# Shaping a nanobody against a bacterial RidA family protein

The target is a bacterial protein of the RidA family. Its site combines a strand and loop near the start of the chain, a second loop, a helix with several alanines, and a charged tail.

Target sequence: MSDRRSISIPGLSHATAIPVATRVGPLVVSSVISAFDPGTRTVPTAIEAQVANLFAHTGAMLEAAGATWDDVAKMSFWLVDGAHRTALEAPWVERFPDPAARPSRHTHVDPNATMASADFIAWVTASERSNSEER

The binder is a nanobody (VHH), whose framework supports three variable loops, CDR1 to CDR3.

Starting design: EVQLLESGGGEVQPGGSLRLSCAASGFSVSSYPMHWYRQAPGKQREWVSTIWVGGYLFYASSVKGRFTISRDNAKNTLYLQMSSLRAEDTAVYYCAKIRRRILTGEDQLYWGQGTLVTVKP

Predicted starting complex, target first:
């Protein structure tokens, strides 16, 4: 029996028939994470606000999937401008303060994009099952 | 046993304010994402706001800037502060907790009984 589960988050959705993330056993993989303000289709102008949205959306997806930030194996980012790379540093270090335990990161520049975006891959350890609420 | 009890609804004039409360028992509001939904007469239940464990606050576009979700962990209570109320905000408001099972992925919700908010014309 397949244990693949599509993750849904109120206020985050795609126009096409894709979930925000998928969990297959311990594996969690996100679809594209867009920089919209939550619950809207508005993109903030400042890159710092866009990046804050990417991290907030990722955090919500992890929670909805029964995962934590410690489960993240890799994050990829797509930026409209290479100069925007510096906006990732403070939130990255804040989220992953231990340099010996950071996930992989790959940052891309796409000047044809309309906003910053991201995705992630996570691997959930067994502790998530003990924290699940089942009645 | 999970219980959710909403209160604070009532009648209010357009432009007015109300604070809804949701007293929770059987779990800690700080340990789970908590939601507000509403259902107007003859309409489908619609999502209003979520507070995530990580502190992220999400709002539906129709309420953003007017409603504020919060929680008091010591009282184990979820709140929705509503301001600049409009006629279209008239609805029964429910707090909700999403139930999930890792293996099944079930998206069932635990619901409260609801509290009616009426914004007079």

Numbering runs sequentially along each chain and follows no antibody scheme. All structures and outcomes here are computed predictions, and none is measured.

At the start, the binder's CDR2 lies against the target helix spanning A56 to A64. Its framework meets the target loops around P10 and G39, while CDR1 and CDR3 reach the tail near E133 and E134. Each variant makes one replacement in the best design so far.

## Charged residues in CDR3

What happens with D to T at position 107 of the binder? The model makes this variant far less likely to bind. D107 has no lasting contact with the target, yet with threonine the nanobody cannot be placed reliably. Direct contacts do not explain this, though the aspartate may help organize CDR3. D107 stays.

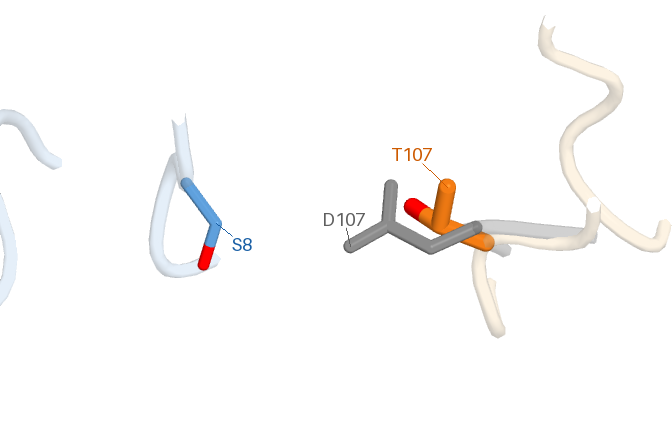
D to T at position 107 is overlaid on the earlier pose near target S8, with the old side chain gray, the new one orange and the target's residues blue. Each close-up shows one of several predicted models, with close polar atoms joined by dashes; the text goes by what most predictions agree on, which may be fewer bonds.

How does R to Y at position 101 fare? Binding becomes much less likely, by the model. The arginine only grazes target R5, and the tyrosine variant has no dependable placement. A rigid, neutral ring may suit this loop less well than a flexible, positive side chain, and R101 is retained.

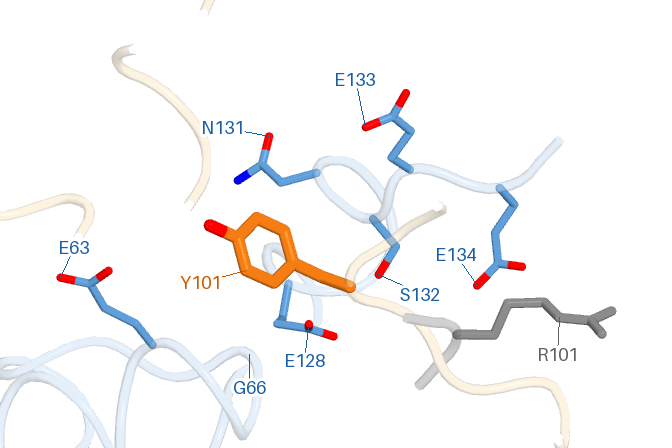
R to Y at position 101 is laid onto the earlier pose, with target E63, G66, E128 and N131 to E134.

## The edge of CDR2

What does L to I at position 57 do? This variant is far more likely to bind, by the model, and becomes the best design so far. Both side chains merely brush target P38, so contacts leave the gain unexplained. Isoleucine branches closer to the backbone and favors extended strands, which could steady its binder neighbors Y56 and F58. I57 is carried forward.

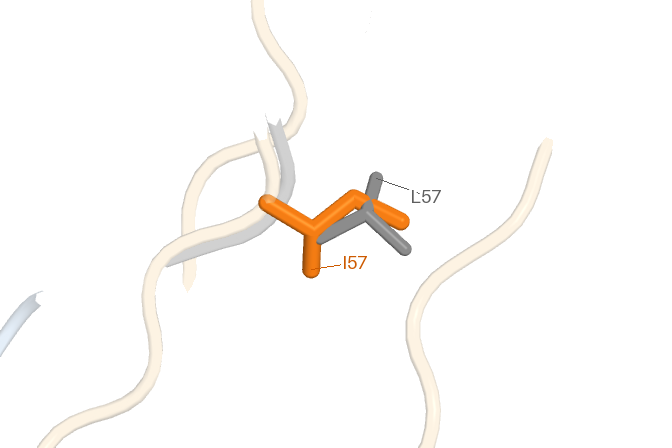
L to I at position 57 appears with no target residue near enough to draw.

## CDR1 and CDR3 along the target's ends

With I57 in place, what follows from D to S at position 107? The predicted chance of binding falls sharply, so D107 remains. Here the aspartate lightly touches target S8, whereas serine holds no persistent contact and the binder shifts. Serine and threonine both remove a negative charge, suggesting that a small polar side chain cannot stand in for the carboxylate.

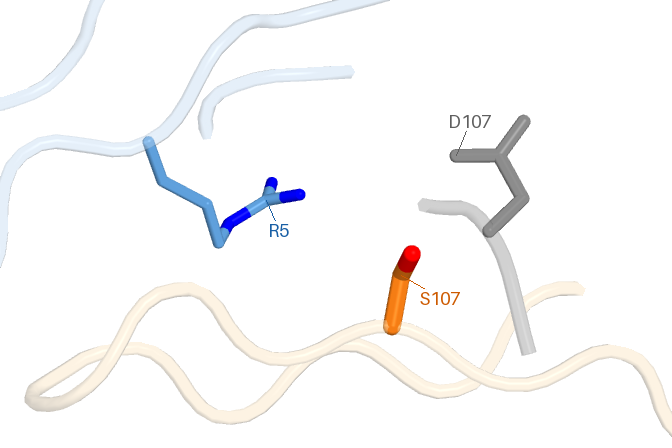
D to S at position 107 is shown near target R5, with the old binder laid onto the new pose.

What about Y to R at position 32, in CDR1? The model rates it far less likely to bind. Tyrosine just reaches target E133, while arginine rests against E134 and forms a salt bridge, a pairing of opposite charges. However, the binder moves, and its S61 loses a backbone hydrogen bond to target G39. The new attraction appears to come at the expense of the wider fit, and Y32 stays.

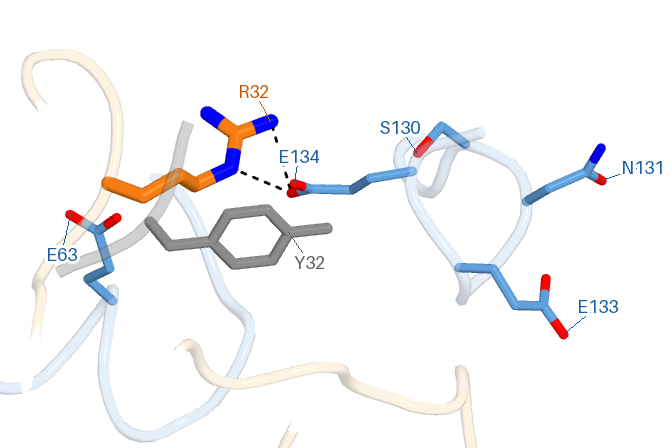
Y to R at position 32 is drawn with target E63, S130, N131, E133 and E134.

How does the design respond to R to L at position 100, in CDR3? It is much less likely to bind in the prediction, and the replacement is dropped. Arginine lies against target R135 at the tip of the tail. Leucine instead meets A64 on the helix, and the pose changes. Leucine and alanine are compatible nonpolar partners, but their pairing may draw the loop into a poorer arrangement.

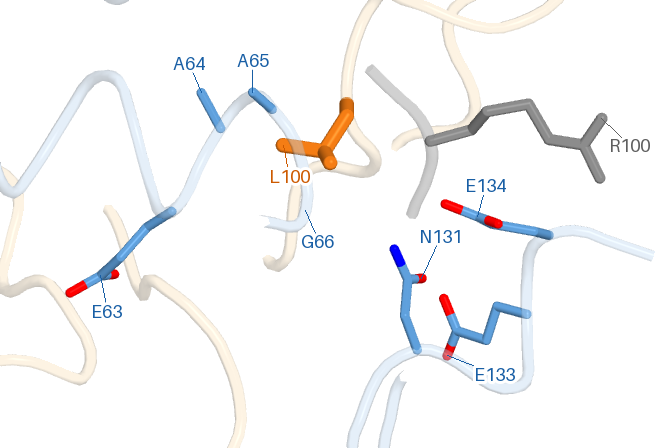
R to L at position 100 is shown with target E63 to G66, N131, E133 and E134.

Does R to K at position 101 make a difference? Binding is about as likely as before, by the model, and R101 stays. In this design arginine has no regular target partner, and lysine only skims E133 and E134. Taken with the tyrosine variant, this suggests that positive charge or flexibility matters more than any particular contact.

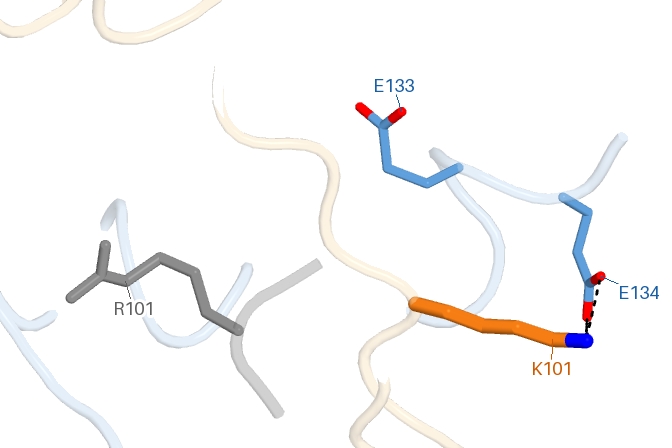
R to K at position 101 appears beside target E133 and E134, with the old binder laid onto the new pose.

What comes of I to G at position 102? The modelled likelihood of binding is essentially unchanged, so I102 is kept. Isoleucine sits against target A65, while glycine makes only a glancing contact with R5. Meanwhile, the backbone of binder R101 gains a hydrogen bond to target E134, which may offset the lost packing.

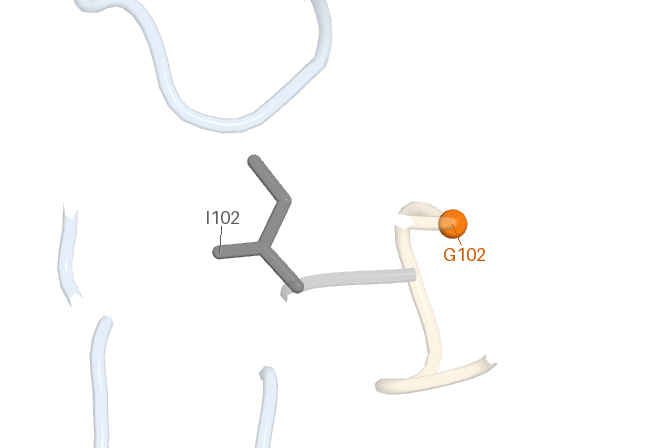
I to G at position 102 is shown with the old binder laid onto the new pose and no target residue close enough to draw.

And R to G at position 100? The model finds this variant more likely to bind, making it the best design so far. The arginine's contact with target R135 disappears, and glycine has no steady partner. Nearby, however, binder L103 now nestles against target S8 and forms backbone-to-backbone hydrogen bonds with S8 and A64. Glycine allows backbone shapes that both arginine and leucine resist, which plausibly lets the loop settle. G100 is carried forward with I57.

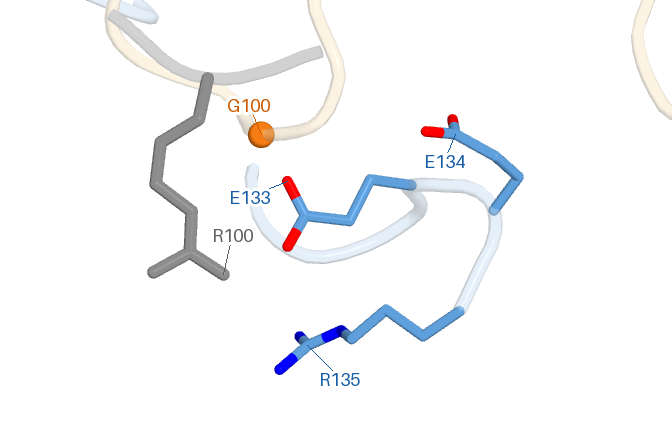
R to G at position 100 is drawn with target E133, E134 and R135.

What is the effect of P to D at position 33, in CDR1? Binding is predicted to be far less likely, and P33 remains. Proline makes faint contact with target E63, while the aspartate variant has no trustworthy pose. Repulsion from that glutamate or the loss of proline's rigidity could be responsible.

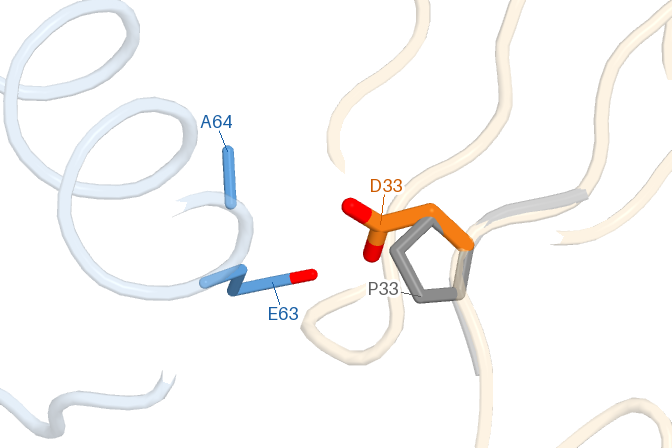
P to D at position 33 is overlaid on the earlier pose beside target E63 and A64.

## CDR2 against the helix and its neighboring loops

How does T to M at position 50 turn out? By the model, the variant is much less likely to bind. Threonine scarcely reaches target P10, whereas methionine presses against both I9 and P10. Added contact need not mean a better fit, and the longer side chain may crowd this part of the interface. T50 stays.

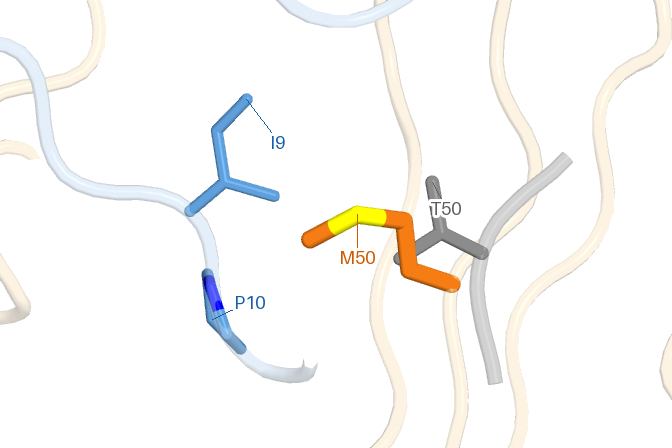
T to M at position 50 is shown with target I9 and P10.

What if the replacement is T to I at position 50? This is less likely to bind in the model, though the drop is smaller than with methionine, and it is not kept. The light touch on target P10 goes. Elsewhere, binder T104 gains contact with target S6, but binder K64 loses its salt bridge to target D37. Isoleucine preserves threonine's branching without its hydroxyl, so shape may supply only part of what this position needs.

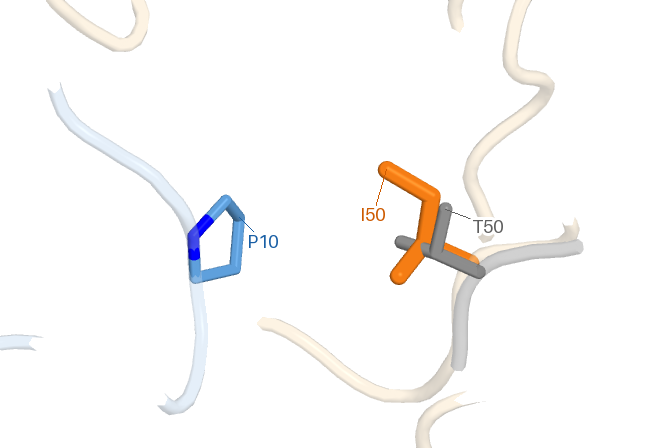
T to I at position 50 appears beside target P10.

Where does Y to L at position 56 lead? The computed chance of binding drops steeply, leaving Y56 in place. Tyrosine covers target A56 and G59 and hydrogen bonds with W69 and R95, while leucine keeps only the A56 contact. Binder F58 also loses target H57, and the bridge from binder K64 to target D37 breaks. Tyrosine seems to do two jobs, laying a flat ring over small helix residues and offering a hydroxyl to polar groups beyond.

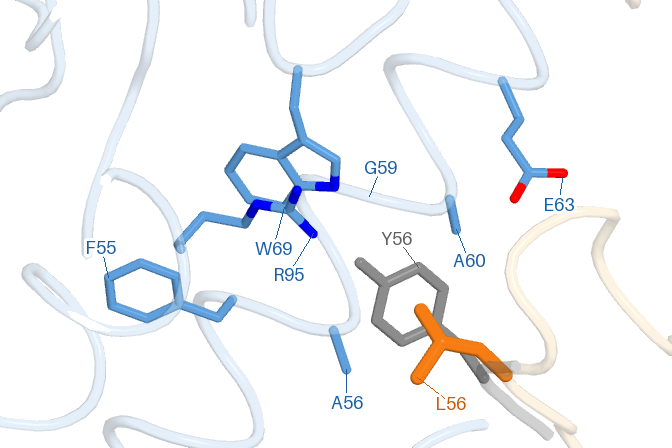
Y to L at position 56 is drawn with target F55, A56, G59, A60, E63, W69 and R95.

What does W to L at position 52 bring? The model judges binding far less likely, and W52 is retained. Tryptophan spans target I9, A60, E63 and A64, but leucine reaches only A60 and E63. In CDR3, I102 gains contact with target A65 while L103 loses its packing against target S8. The broad ring probably matters because it links the alanine-rich helix face to nonpolar I9.

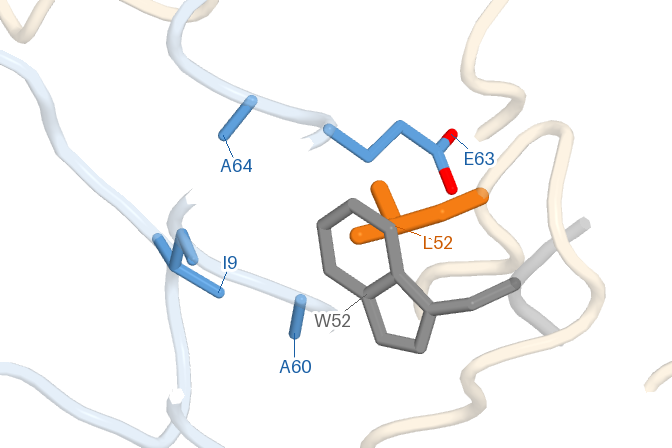
W to L at position 52 is shown among target I9, A60, E63 and A64.

How about F to L at position 58? This variant is far less likely to bind, according to the model, and is set aside. Phenylalanine contacts target I9, L12, P38, A56, H57 and A60, where both loops meet the helix. Leucine retains only L12 and P38. Binder W47 also loses its packing on target G39, Y56 its hydrogen bond to target W69, and K64 its bridge to target D37. The ring may therefore seat the surrounding interface too.

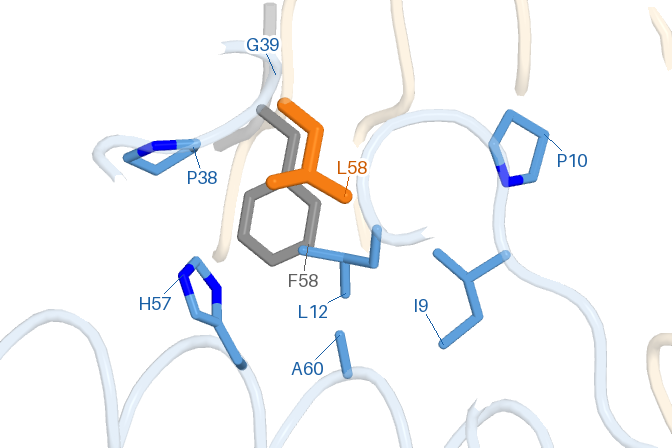
F to L at position 58 is drawn with target I9, P10, L12, P38, G39, H57 and A60.

What happens with F to H at position 58? The predicted likelihood of binding is again much lower, so F58 stays. Histidine, like leucine, holds target L12 and P38 but gives up I9 and the helix. Since it is smaller and more polar than phenylalanine, the two variants together suggest a need for a ring that is both large and nonpolar.

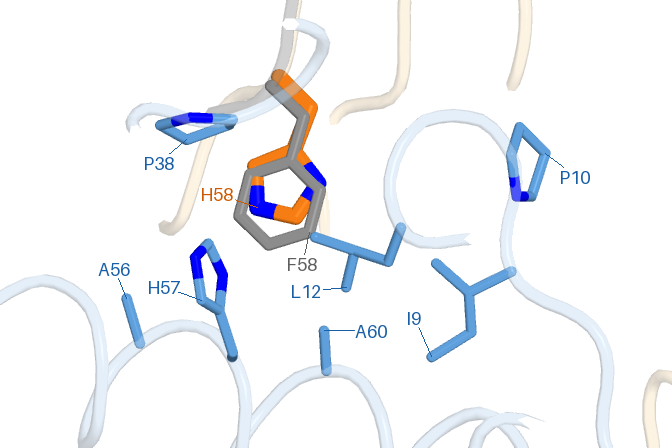
F to H at position 58 appears among target I9, P10, L12, P38, A56, H57 and A60.

What does T to A at position 50 change? It leaves the design far less likely to bind, by the model, and T50 is kept. Alanine loses the slight contact with target P10, which hardly explains so large an effect. With methionine and isoleucine also behind, threonine's size, branching and hydroxyl may together support the binder's local structure.

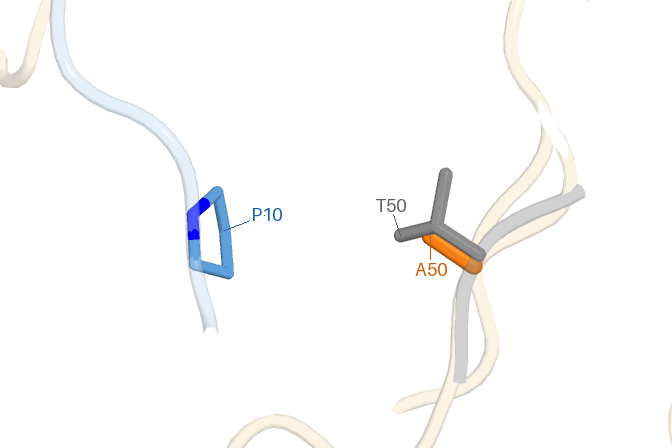
T to A at position 50 is shown near target P10.

## The base of CDR3

How does Y to W at position 110 compare? The model finds it about equally likely to bind, and Y110 stays. Tyrosine leans on target E134, while tryptophan makes no lasting contact, so this packing against the tail seems to contribute little.

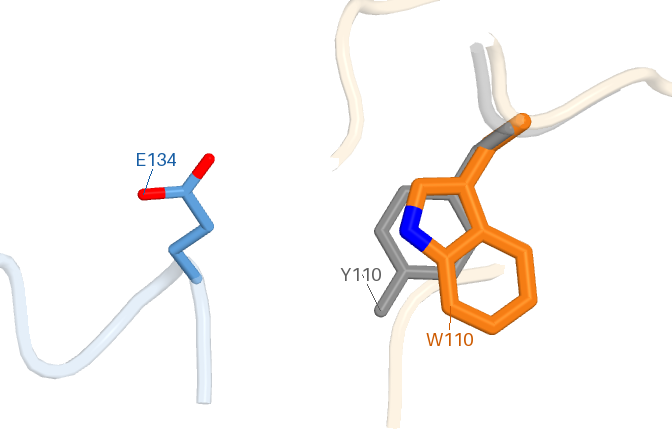
Y to W at position 110 is drawn with target E134.

## The whole interface

The best design overall carries L to I at position 57 and R to G at position 100. By the model, it is far more likely to bind than the starting design, and its interface is predicted with confidence.

Final design: EVQLLESGGGEVQPGGSLRLSCAASGFSVSSYPMHWYRQAPGKQREWVSTIWVGGYIFYASSVKGRFTISRDNAKNTLYLQMSSLRAEDTAVYYCAKIRGRILTGEDQLYWGQGTLVTVKP

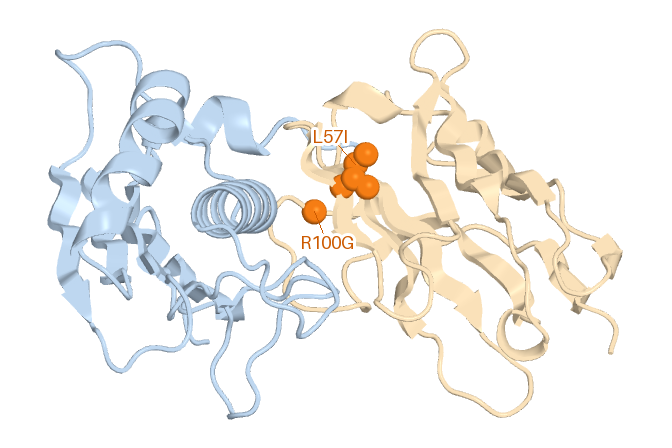
The final complex shows the target in pale blue and the binder in pale orange, with orange spheres for side chains that differ from the start.

The predictions favor a binder that covers the target's helix and adjoining loops with aromatic side chains: a broad tryptophan at 52, a hydrogen-bonding tyrosine at 56 and a nonpolar phenylalanine at 58. Around them, the backbones of binder V53 and G54 hydrogen bond to target E63. From the framework, W47 covers target P10, G11 and G39, S61 bonds with G39, and K64 pairs with D37.

In CDR3, they favor glycine at 100, apparently so that L103 can bond with the backbones of target S8 and A64. They also prefer several binder residues with little direct contact: proline at 33, threonine at 50, isoleucine at 57, aspartate at 107 and a positive side chain at 101. Glycine at 102 and tryptophan at 110 are tolerated.

The predictions argue against shrinking the CDR2 aromatics, removing the charge at 107 or placing an acid beside target E63. They also disfavor arginine at 32, methionine at 50 and leucine at 100, each of which gains a local contact while making modelled binding much less likely.